Substitutions in a nanobody designed against XerD

The target is the site-specific tyrosine recombinase XerD from Mycobacteriaceae.

Target sequence: MTTPSPLRSALDDQVQGYLDHLTIERGVAANTLSSYRRDLRRYAEHLTERGIHDLAEVVESDVSDFLIELRRGDPESGVAGLSAVSAARAVVAVRGLHRFATAEGMTELDAPAA

Starting nanobody, numbered sequentially rather than by an antibody scheme: QVQLVESGGGLVQAGGSLRLSCAASGFTSNILVMRWYRQAPGKEREWVAAINWKSGSTYYADSVKGRFTISRDNAKNTVYLQMNSLKPEDTAVYYCNVAIKVSRSSASEYWGQGTQVTVSA

The predicted pose of the binder on its target:
């Protein structure tokens, strides 16, 4: 695809906010930013295709499934899996996104009953 | 805490059908998504289908589209997986999973114990 959704979800805003943060506040190099944008677009599509539209709704299985799919690809549609190096970079991007979302109050760590 | 109880697994010949059920109990007031996963011996677990609890929108892995149907009964906090045109490669332990909102900004997930589905050639 594909045609982007006409409505912007909380997830789309959260991803854009992190990319803006990387650009404006962290001064990330252009090719690193380009790679993270691609990886996070893949991640957002993965989540949306499974009915997740807000990072606050993400659970561990959503993230681990994405990582498995990155290496496996989609043989039925002819999409090859990523190399180990490219998958590792996608992991960094996803972890950074979630860390950013927590720091900005968009998500919370699941606090144990202590 | 949340408990998930799967049922409906069994042995069926290729081309046959089974219907799996998963009932959620405990603190279930804020279900976000209920899902089915499967894991065949020696393989990574595989997401199969999901249903968004509020909207009722359904989502399927490509390997099962057109053959499997996920549905729900909100009054019973129960999700179903109707599996038609079963193939030997559908053989796996099928797991129910629920994502529940635990605060405005976070969710937790819970897993059932699984139910075996075996499809003989």
């Amino acid at each position: 695809m594909t045609t982007p959704s006409p409505l912007r979800s909380a997830l789309d805003d959260q991803v854009q906010g992190y990319l803006d943060h990387l650009t404006i506040e962290r001064g990330v190099a252009a090719n690193t930013l380009s790679s993270y944008r691609r990886d996070l677009r893949r991640y957002a599509e993965h989540l949306t295709e499974r009915g997740i539209h807000d990072l606050a709704e993400v659970v561990e299985s959503d993230v681990s499934d994405f990582l498995i799919e990155l290496r496996r690809g989609d043989p039925e549609s002819g999409v090859a899996g990523l190399s180990a190096v490219s998958a590792a970079r996608a992991v960094v991007a996803v972890r950074g996104l979630h860390r950013f979302a927590t720091a900005e109050g968009m998500t919370e760590l699941d606090a144990p009953a202590a | 805490q949340v408990q998930l109880v799967e049922s409906g697994g069994g042995l069926v010949q290729a081309g046959g059908s089974l219907r799996l059920s998963c009932a959620a109990s405990g603190f279930t007031s804020n279900i976000l998504v209920m899902r089915w996963y499967r894991q065949a011996p020696g393989k990574e677990r595989e997401w199969v289908a999901a249903i968004n609890w509020k909207s009722g929108s359904t989502y399927y892995a490509d390997s099962v589209k057109g053959r499997f149907t996920i549905s729900r009964d909100n009054a019973k906090n129960t999700v179903y997986l109707q599996m038609n045109s079963l193939k030997p490669e559908d053989t796996a332990v099928y797991y129910c999973n629920v994502a529940i909102k635990v605060s405005r900004s976070s969710a937790s997930e819970y897993w059932g114990q699984g139910t075996q589905v075996t499809v003989s050639a």

All structures and effects of substitutions here are inferred from computer predictions, not measured.

Step 1. Introduce A107D into the binder's CDR3 and what you get is a predicted decline in binding. Alanine rests against target E57. Aspartate, in an altered pose, meets target V59 and hydrogen-bonds to the backbone of E60, but also sits near E60's negative charge. Repulsion may outweigh the new bond. The starting design remains the reference, against which the next change is judged.

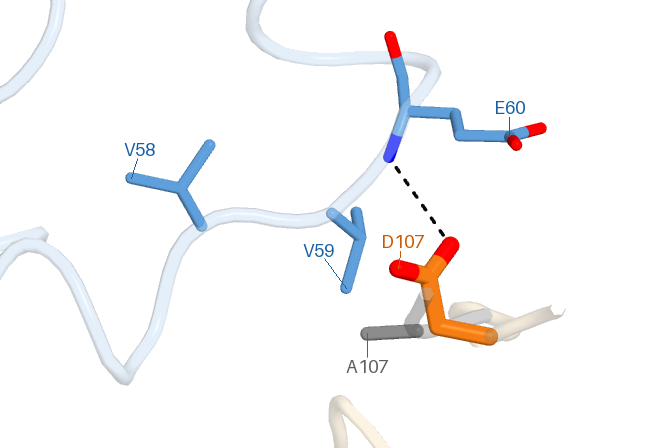
A107D near target V59 and E60, with the old binder overlaid on the new pose; the old side chain is gray, the new one orange and target residues blue. Dashes in these pictures mark polar contacts in a single prediction; the text goes by what most predictions agree on, which may be fewer bonds.

Step 2. The S106G mutant should, by prediction, bind more avidly than the reference. This CDR3 serine lies against target E108, whereas glycine only grazes A56 and E108. The contacts do not explain the gain, though glycine may let the loop bend more comfortably. S106G is carried forward into the new reference.

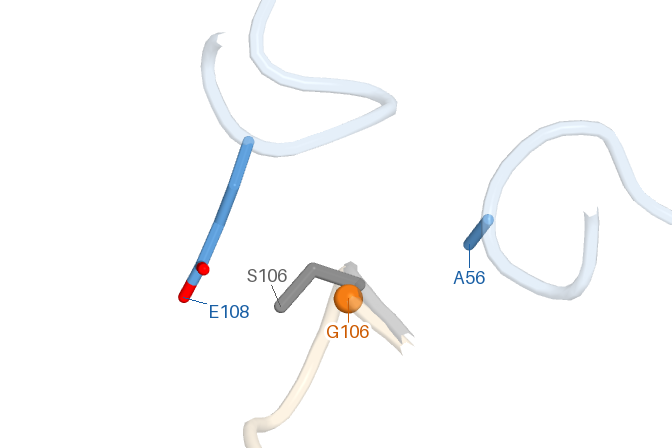
S106G beside target A56 and E108.

Step 3. A107V renders the binder less potent in the model. Valine keeps alanine's contact with target E57 and adds V59, so more contact need not mean better binding. Since both aspartate and valine lose ground, this CDR3 site may simply prefer a small side chain. Alanine stays.

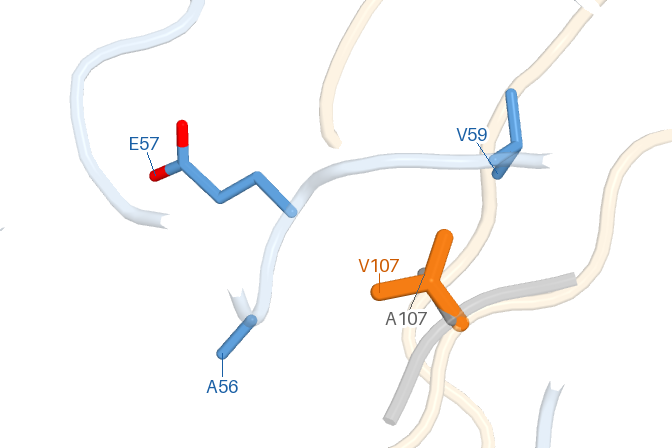
A107V with target A56, E57 and V59.

Step 4. A99L greatly weakens predicted binding. In CDR3, alanine just brushes target V59; with leucine, the binder cannot be placed reliably. A hydrophobic partner for valine sounds suitable, but there is probably too little room for it. The reference is unchanged.

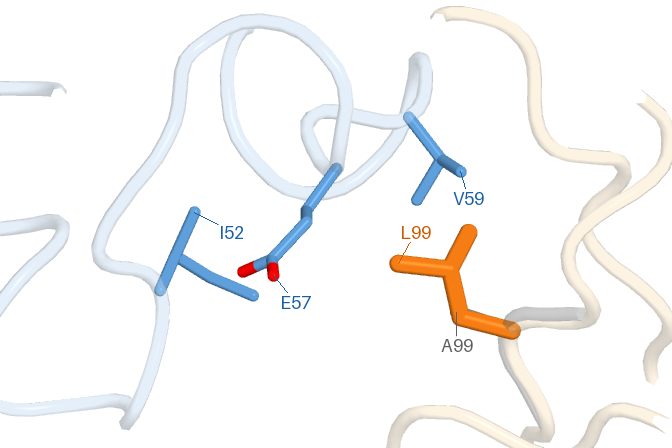
A99L overlaid on the earlier pose, near target I52, E57 and V59.

Step 5. Computationally, the binder carrying L32A in CDR1 and A50Y in CDR2 binds very unfavorably compared with the reference. Shortening L32 removes its contact with target E57. Tyrosine lies against target R50 and hydrogen-bonds to it, where alanine hardly reached, but binder Y37 loses its packing against target D65. Either lost contact or added bulk could be responsible, and neither substitution is kept.

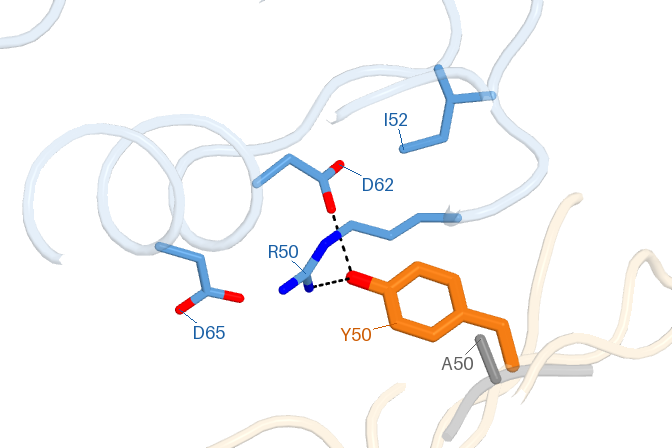
A50Y with target R50, I52, D62 and D65.

Step 6. Introduce E109T and what you get is a steep decline in predicted binding. This CDR3 glutamate lies against target V59 and S61 and hydrogen-bonds to both the side chain and backbone of S61, despite the like charge of nearby E60. Threonine yields no dependable pose, perhaps because it cannot reproduce those bonds. E109 is retained.

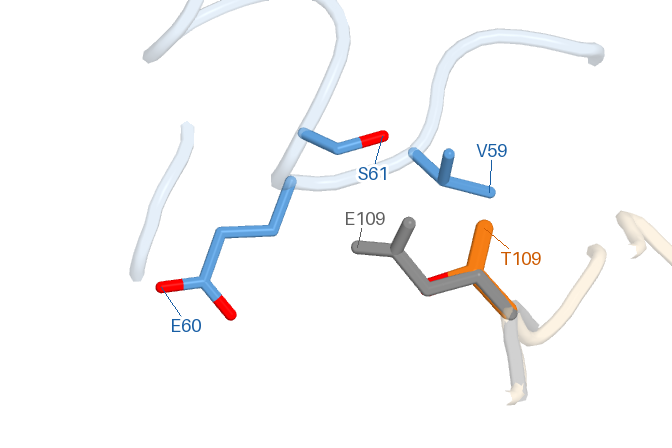
E109T overlaid on the earlier pose, near target V59, E60 and S61.

Step 7. The N52E and Y59T double mutant, altered in CDR2, is expected to bind more avidly than the reference. N52 only skims target G51, while the longer glutamate settles against G51 and H53 and hydrogen-bonds to the histidine. Y59 spreads over target E49, R50 and G51; threonine touches just E49 and bonds to its backbone.

Elsewhere, binder R35 gains a hydrogen bond to the backbone of target R50, and binder W47 and A50 gain contacts with target E49 and R50 respectively, while binder Y37 lets go of target D65. A closer fit around this helix end and loop may explain the gain, but we cannot credit either substitution alone. Both enter the new reference.

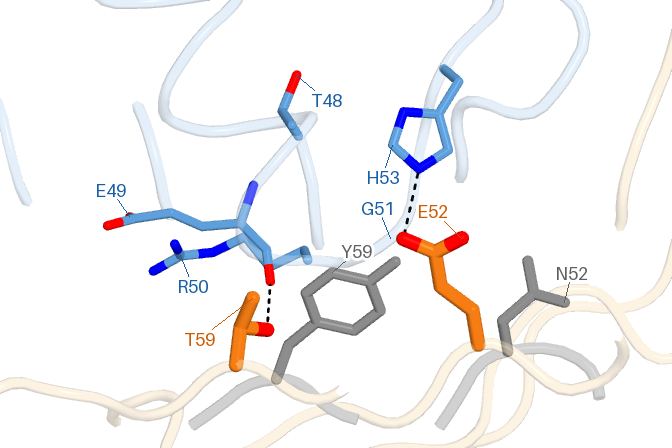
N52E and Y59T with target E49, R50, G51 and H53.

Step 8. K101G renders the binder far less potent in the model. The CDR3 lysine only lightly touches target A56 and E57, and glycine makes no lasting contact. Binder Y37 regains its bond to target D65, but framework S63 and W111 lose target E76 and S61. Lysine may support the loop's shape or offset the acidic surface nearby. It stays.

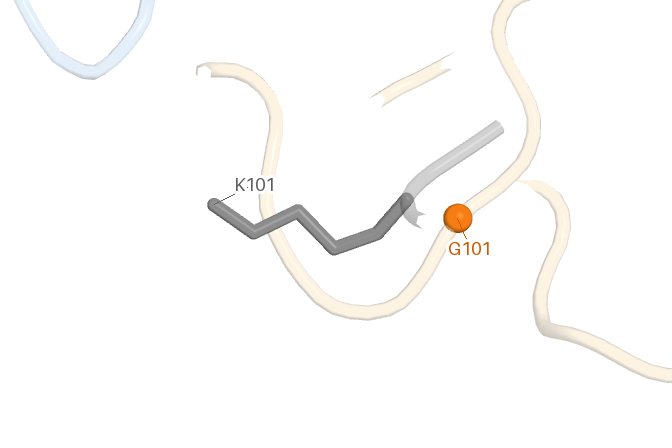
K101G with the old binder overlaid on the new pose and no target residue near enough to draw.

Step 9. R35L sharply weakens predicted binding. This CDR1 arginine forms a salt bridge with target D62 and hydrogen bonds with S61 and the R50 backbone. Leucine can supply none of these, which plausibly explains why no credible pose emerges. The reference keeps R35.

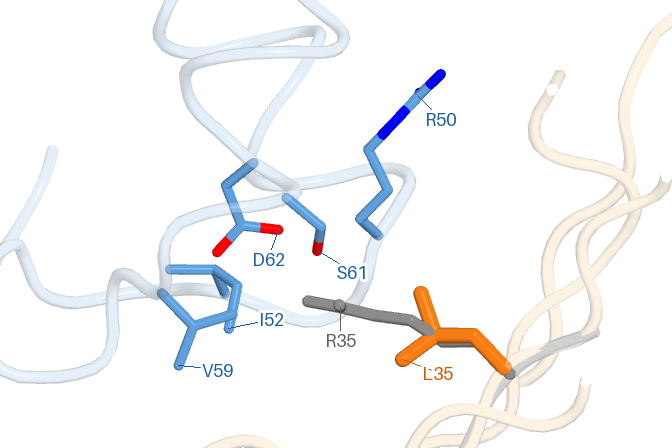
R35L overlaid on the earlier pose, near target R50, S61 and D62.

Step 10. Computationally, the binder carrying E109R binds much less favorably than the reference. A positive charge might seem to suit target E60, yet the pose becomes uncertain. Glutamate, now also bonded to the E60 backbone, accepts hydrogen bonds, whereas arginine's side chain donates them. That mismatch probably counts for more than the charge pairing, and glutamate stays.

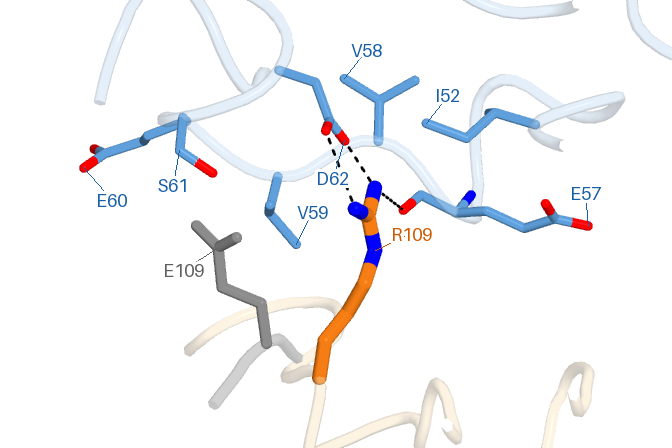
E109R among target V59, E60, S61 and D62.

Step 11. Introduce E52N and E109Q together and what you get is a large predicted loss of binding. The first undoes the substitution that reached target H53; the second keeps glutamate's length at target E60 and S61 but removes its charge. No trustworthy pose remains. Both may weaken hydrogen bonding, but their shares cannot be separated, and both are dropped.

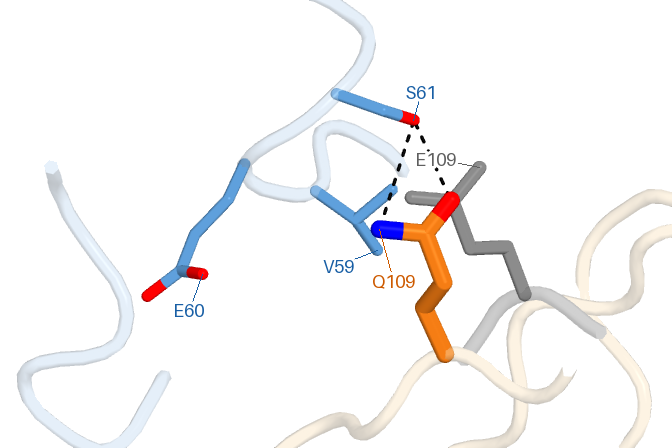
E109Q beside target V59, E60 and S61.

Step 12. The A107H and S108I double mutant should bind far less avidly than the reference, according to the model. The original small CDR3 residues rest on target E57 and graze V59 respectively, while the larger pair leaves the binder without a settled pose. Crowding would agree with the earlier results at 107, although isoleucine could also be responsible. Neither is adopted.

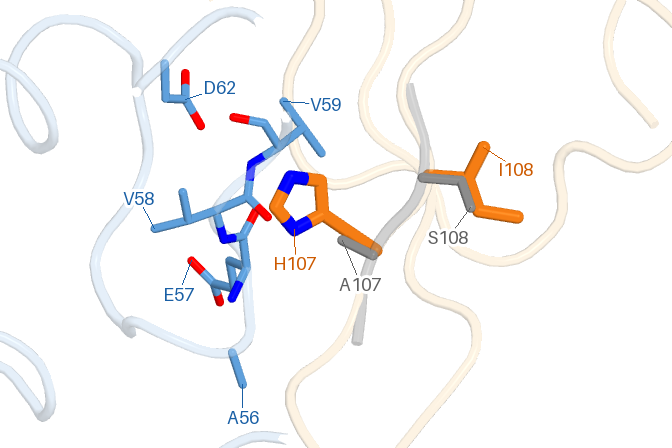
A107H and S108I overlaid on the earlier pose, near target E57, V58 and V59.

Step 13. S103A with S105R renders the binder neither appreciably more nor less potent in the model. Position 103 has only a glancing contact with target E108 either way. Binder S105 touches target T107 and E108 and hydrogen-bonds to E108. Arginine extends the contact to target G105 and M106, bonding to the G105 backbone, while its own backbone bonds to that of E108. Binder S63 loses target E76. This part of CDR3 appears tolerant, but the reference stands.

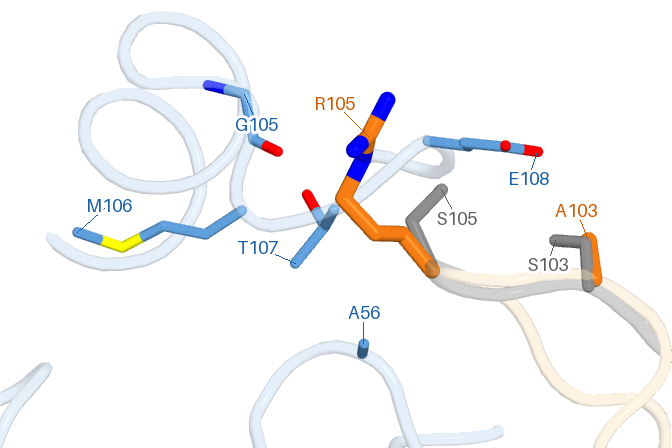
S103A and S105R with target G105, M106, T107 and E108.

Step 14. E109N drastically weakens predicted binding, and the binder's placement becomes unreliable. Asparagine can accept hydrogen bonds, but it is shorter than glutamate and neutral. The bonds to target E60 and S61 seem to need more than just a polar group. E109 remains.

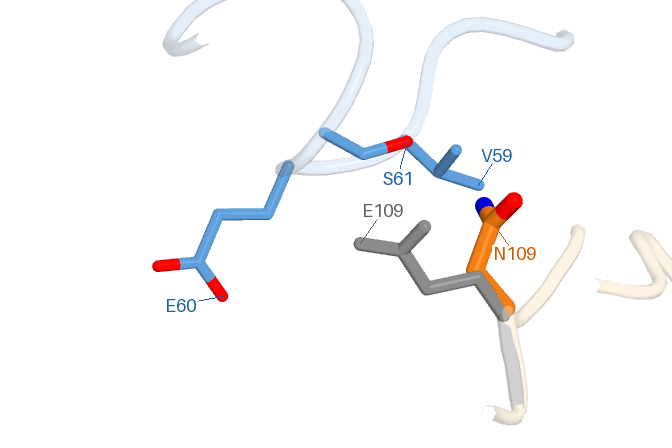
E109N overlaid on the earlier pose, near target V59, E60 and S61.

Step 15. Computationally, the binder carrying R35Y compares very poorly with the reference and finds no convincing pose. Tyrosine has a hydrogen-bonding hydroxyl, but cannot form the salt bridge to target D62 and is unlikely to span S61 and R50 as arginine does. It is set aside.

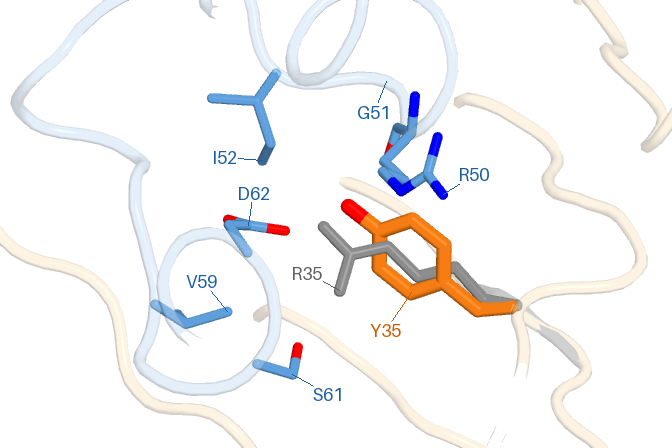
R35Y overlaid on the earlier pose, near target R50, S61 and D62.

Step 16. Introduce R35E with S105L and what you get is a severe decline in predicted binding, with no dependable pose. Glutamate would put negative charge beside target D62, and leucine removes the serine hydroxyl near target E108. The other results at 35 make charge reversal the likelier cause, but this pair does not isolate it. Both are discarded.

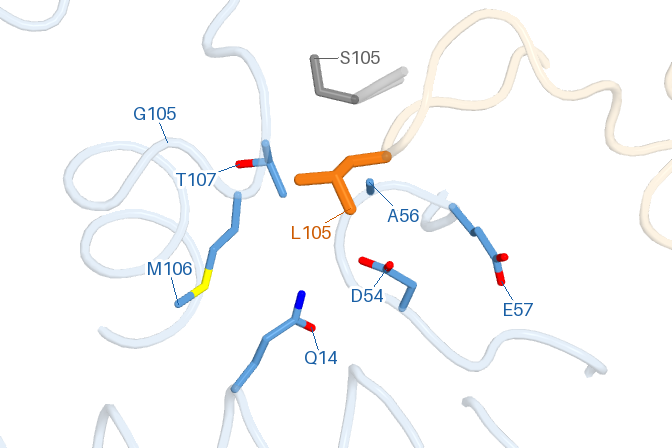
S105L overlaid on the earlier pose, near target G105, M106 and T107.

Step 17. The E109H mutant is expected to bind far less avidly than the reference. Again the pose is uncertain. Histidine's ring lacks glutamate's two charged oxygens and presumably cannot reproduce its bonds to target S61 and the E60 backbone. The reference is kept.

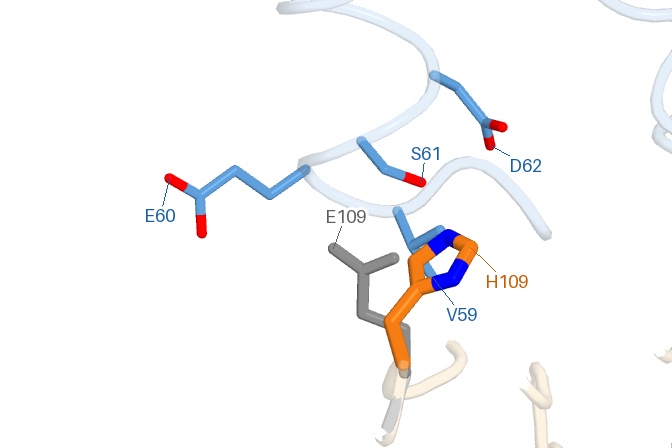
E109H overlaid on the earlier pose, near target V59, E60, S61 and D62.

The best design overall is the reference from step 7, carrying N52E, Y59T and S106G. It is predicted to bind far better than the starting nanobody, with a confidently modelled interface.

Final sequence: QVQLVESGGGLVQAGGSLRLSCAASGFTSNILVMRWYRQAPGKEREWVAAIEWKSGSTTYADSVKGRFTISRDNAKNTVYLQMNSLKPEDTAVYYCNVAIKVSRSGASEYWGQGTQVTVSA

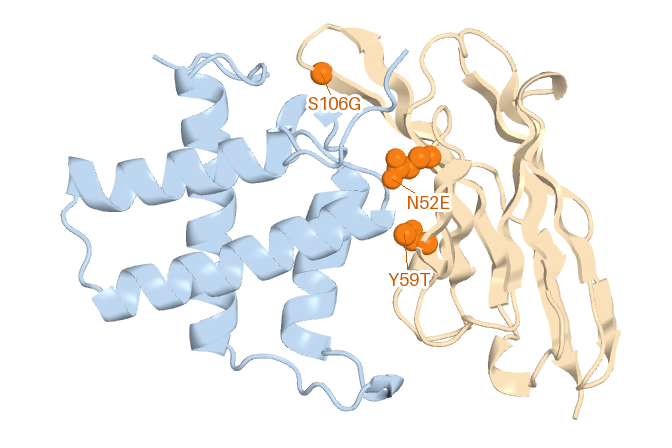
The final complex, with the target pale blue, the binder pale orange and side chains differing from the start as orange spheres.

What does this target want? The predictions favor precise polar partners around target E60, S61 and D62: arginine at binder 35 for a salt bridge and hydrogen bonds, and glutamate at binder 109 to accept bonds from the backbone and serine. Every variant replacing either does far worse. Binder framework residues E44 and R45 add salt bridges to target R72 and D65, and W47 lies against target E49 and R50, though none of these three is varied.

Along target E49 to H53, the predictions favor glutamate at binder 52 together with threonine at 59. In CDR3 they favor glycine at 106, lysine at 101 and small alanines at 99 and 107, while 103 and 105 show some latitude. They argue against adding bulk near target E57 and V59, combining a shorter residue at binder 32 with a large one at 50, and replacing E109 merely because it sits beside another acid.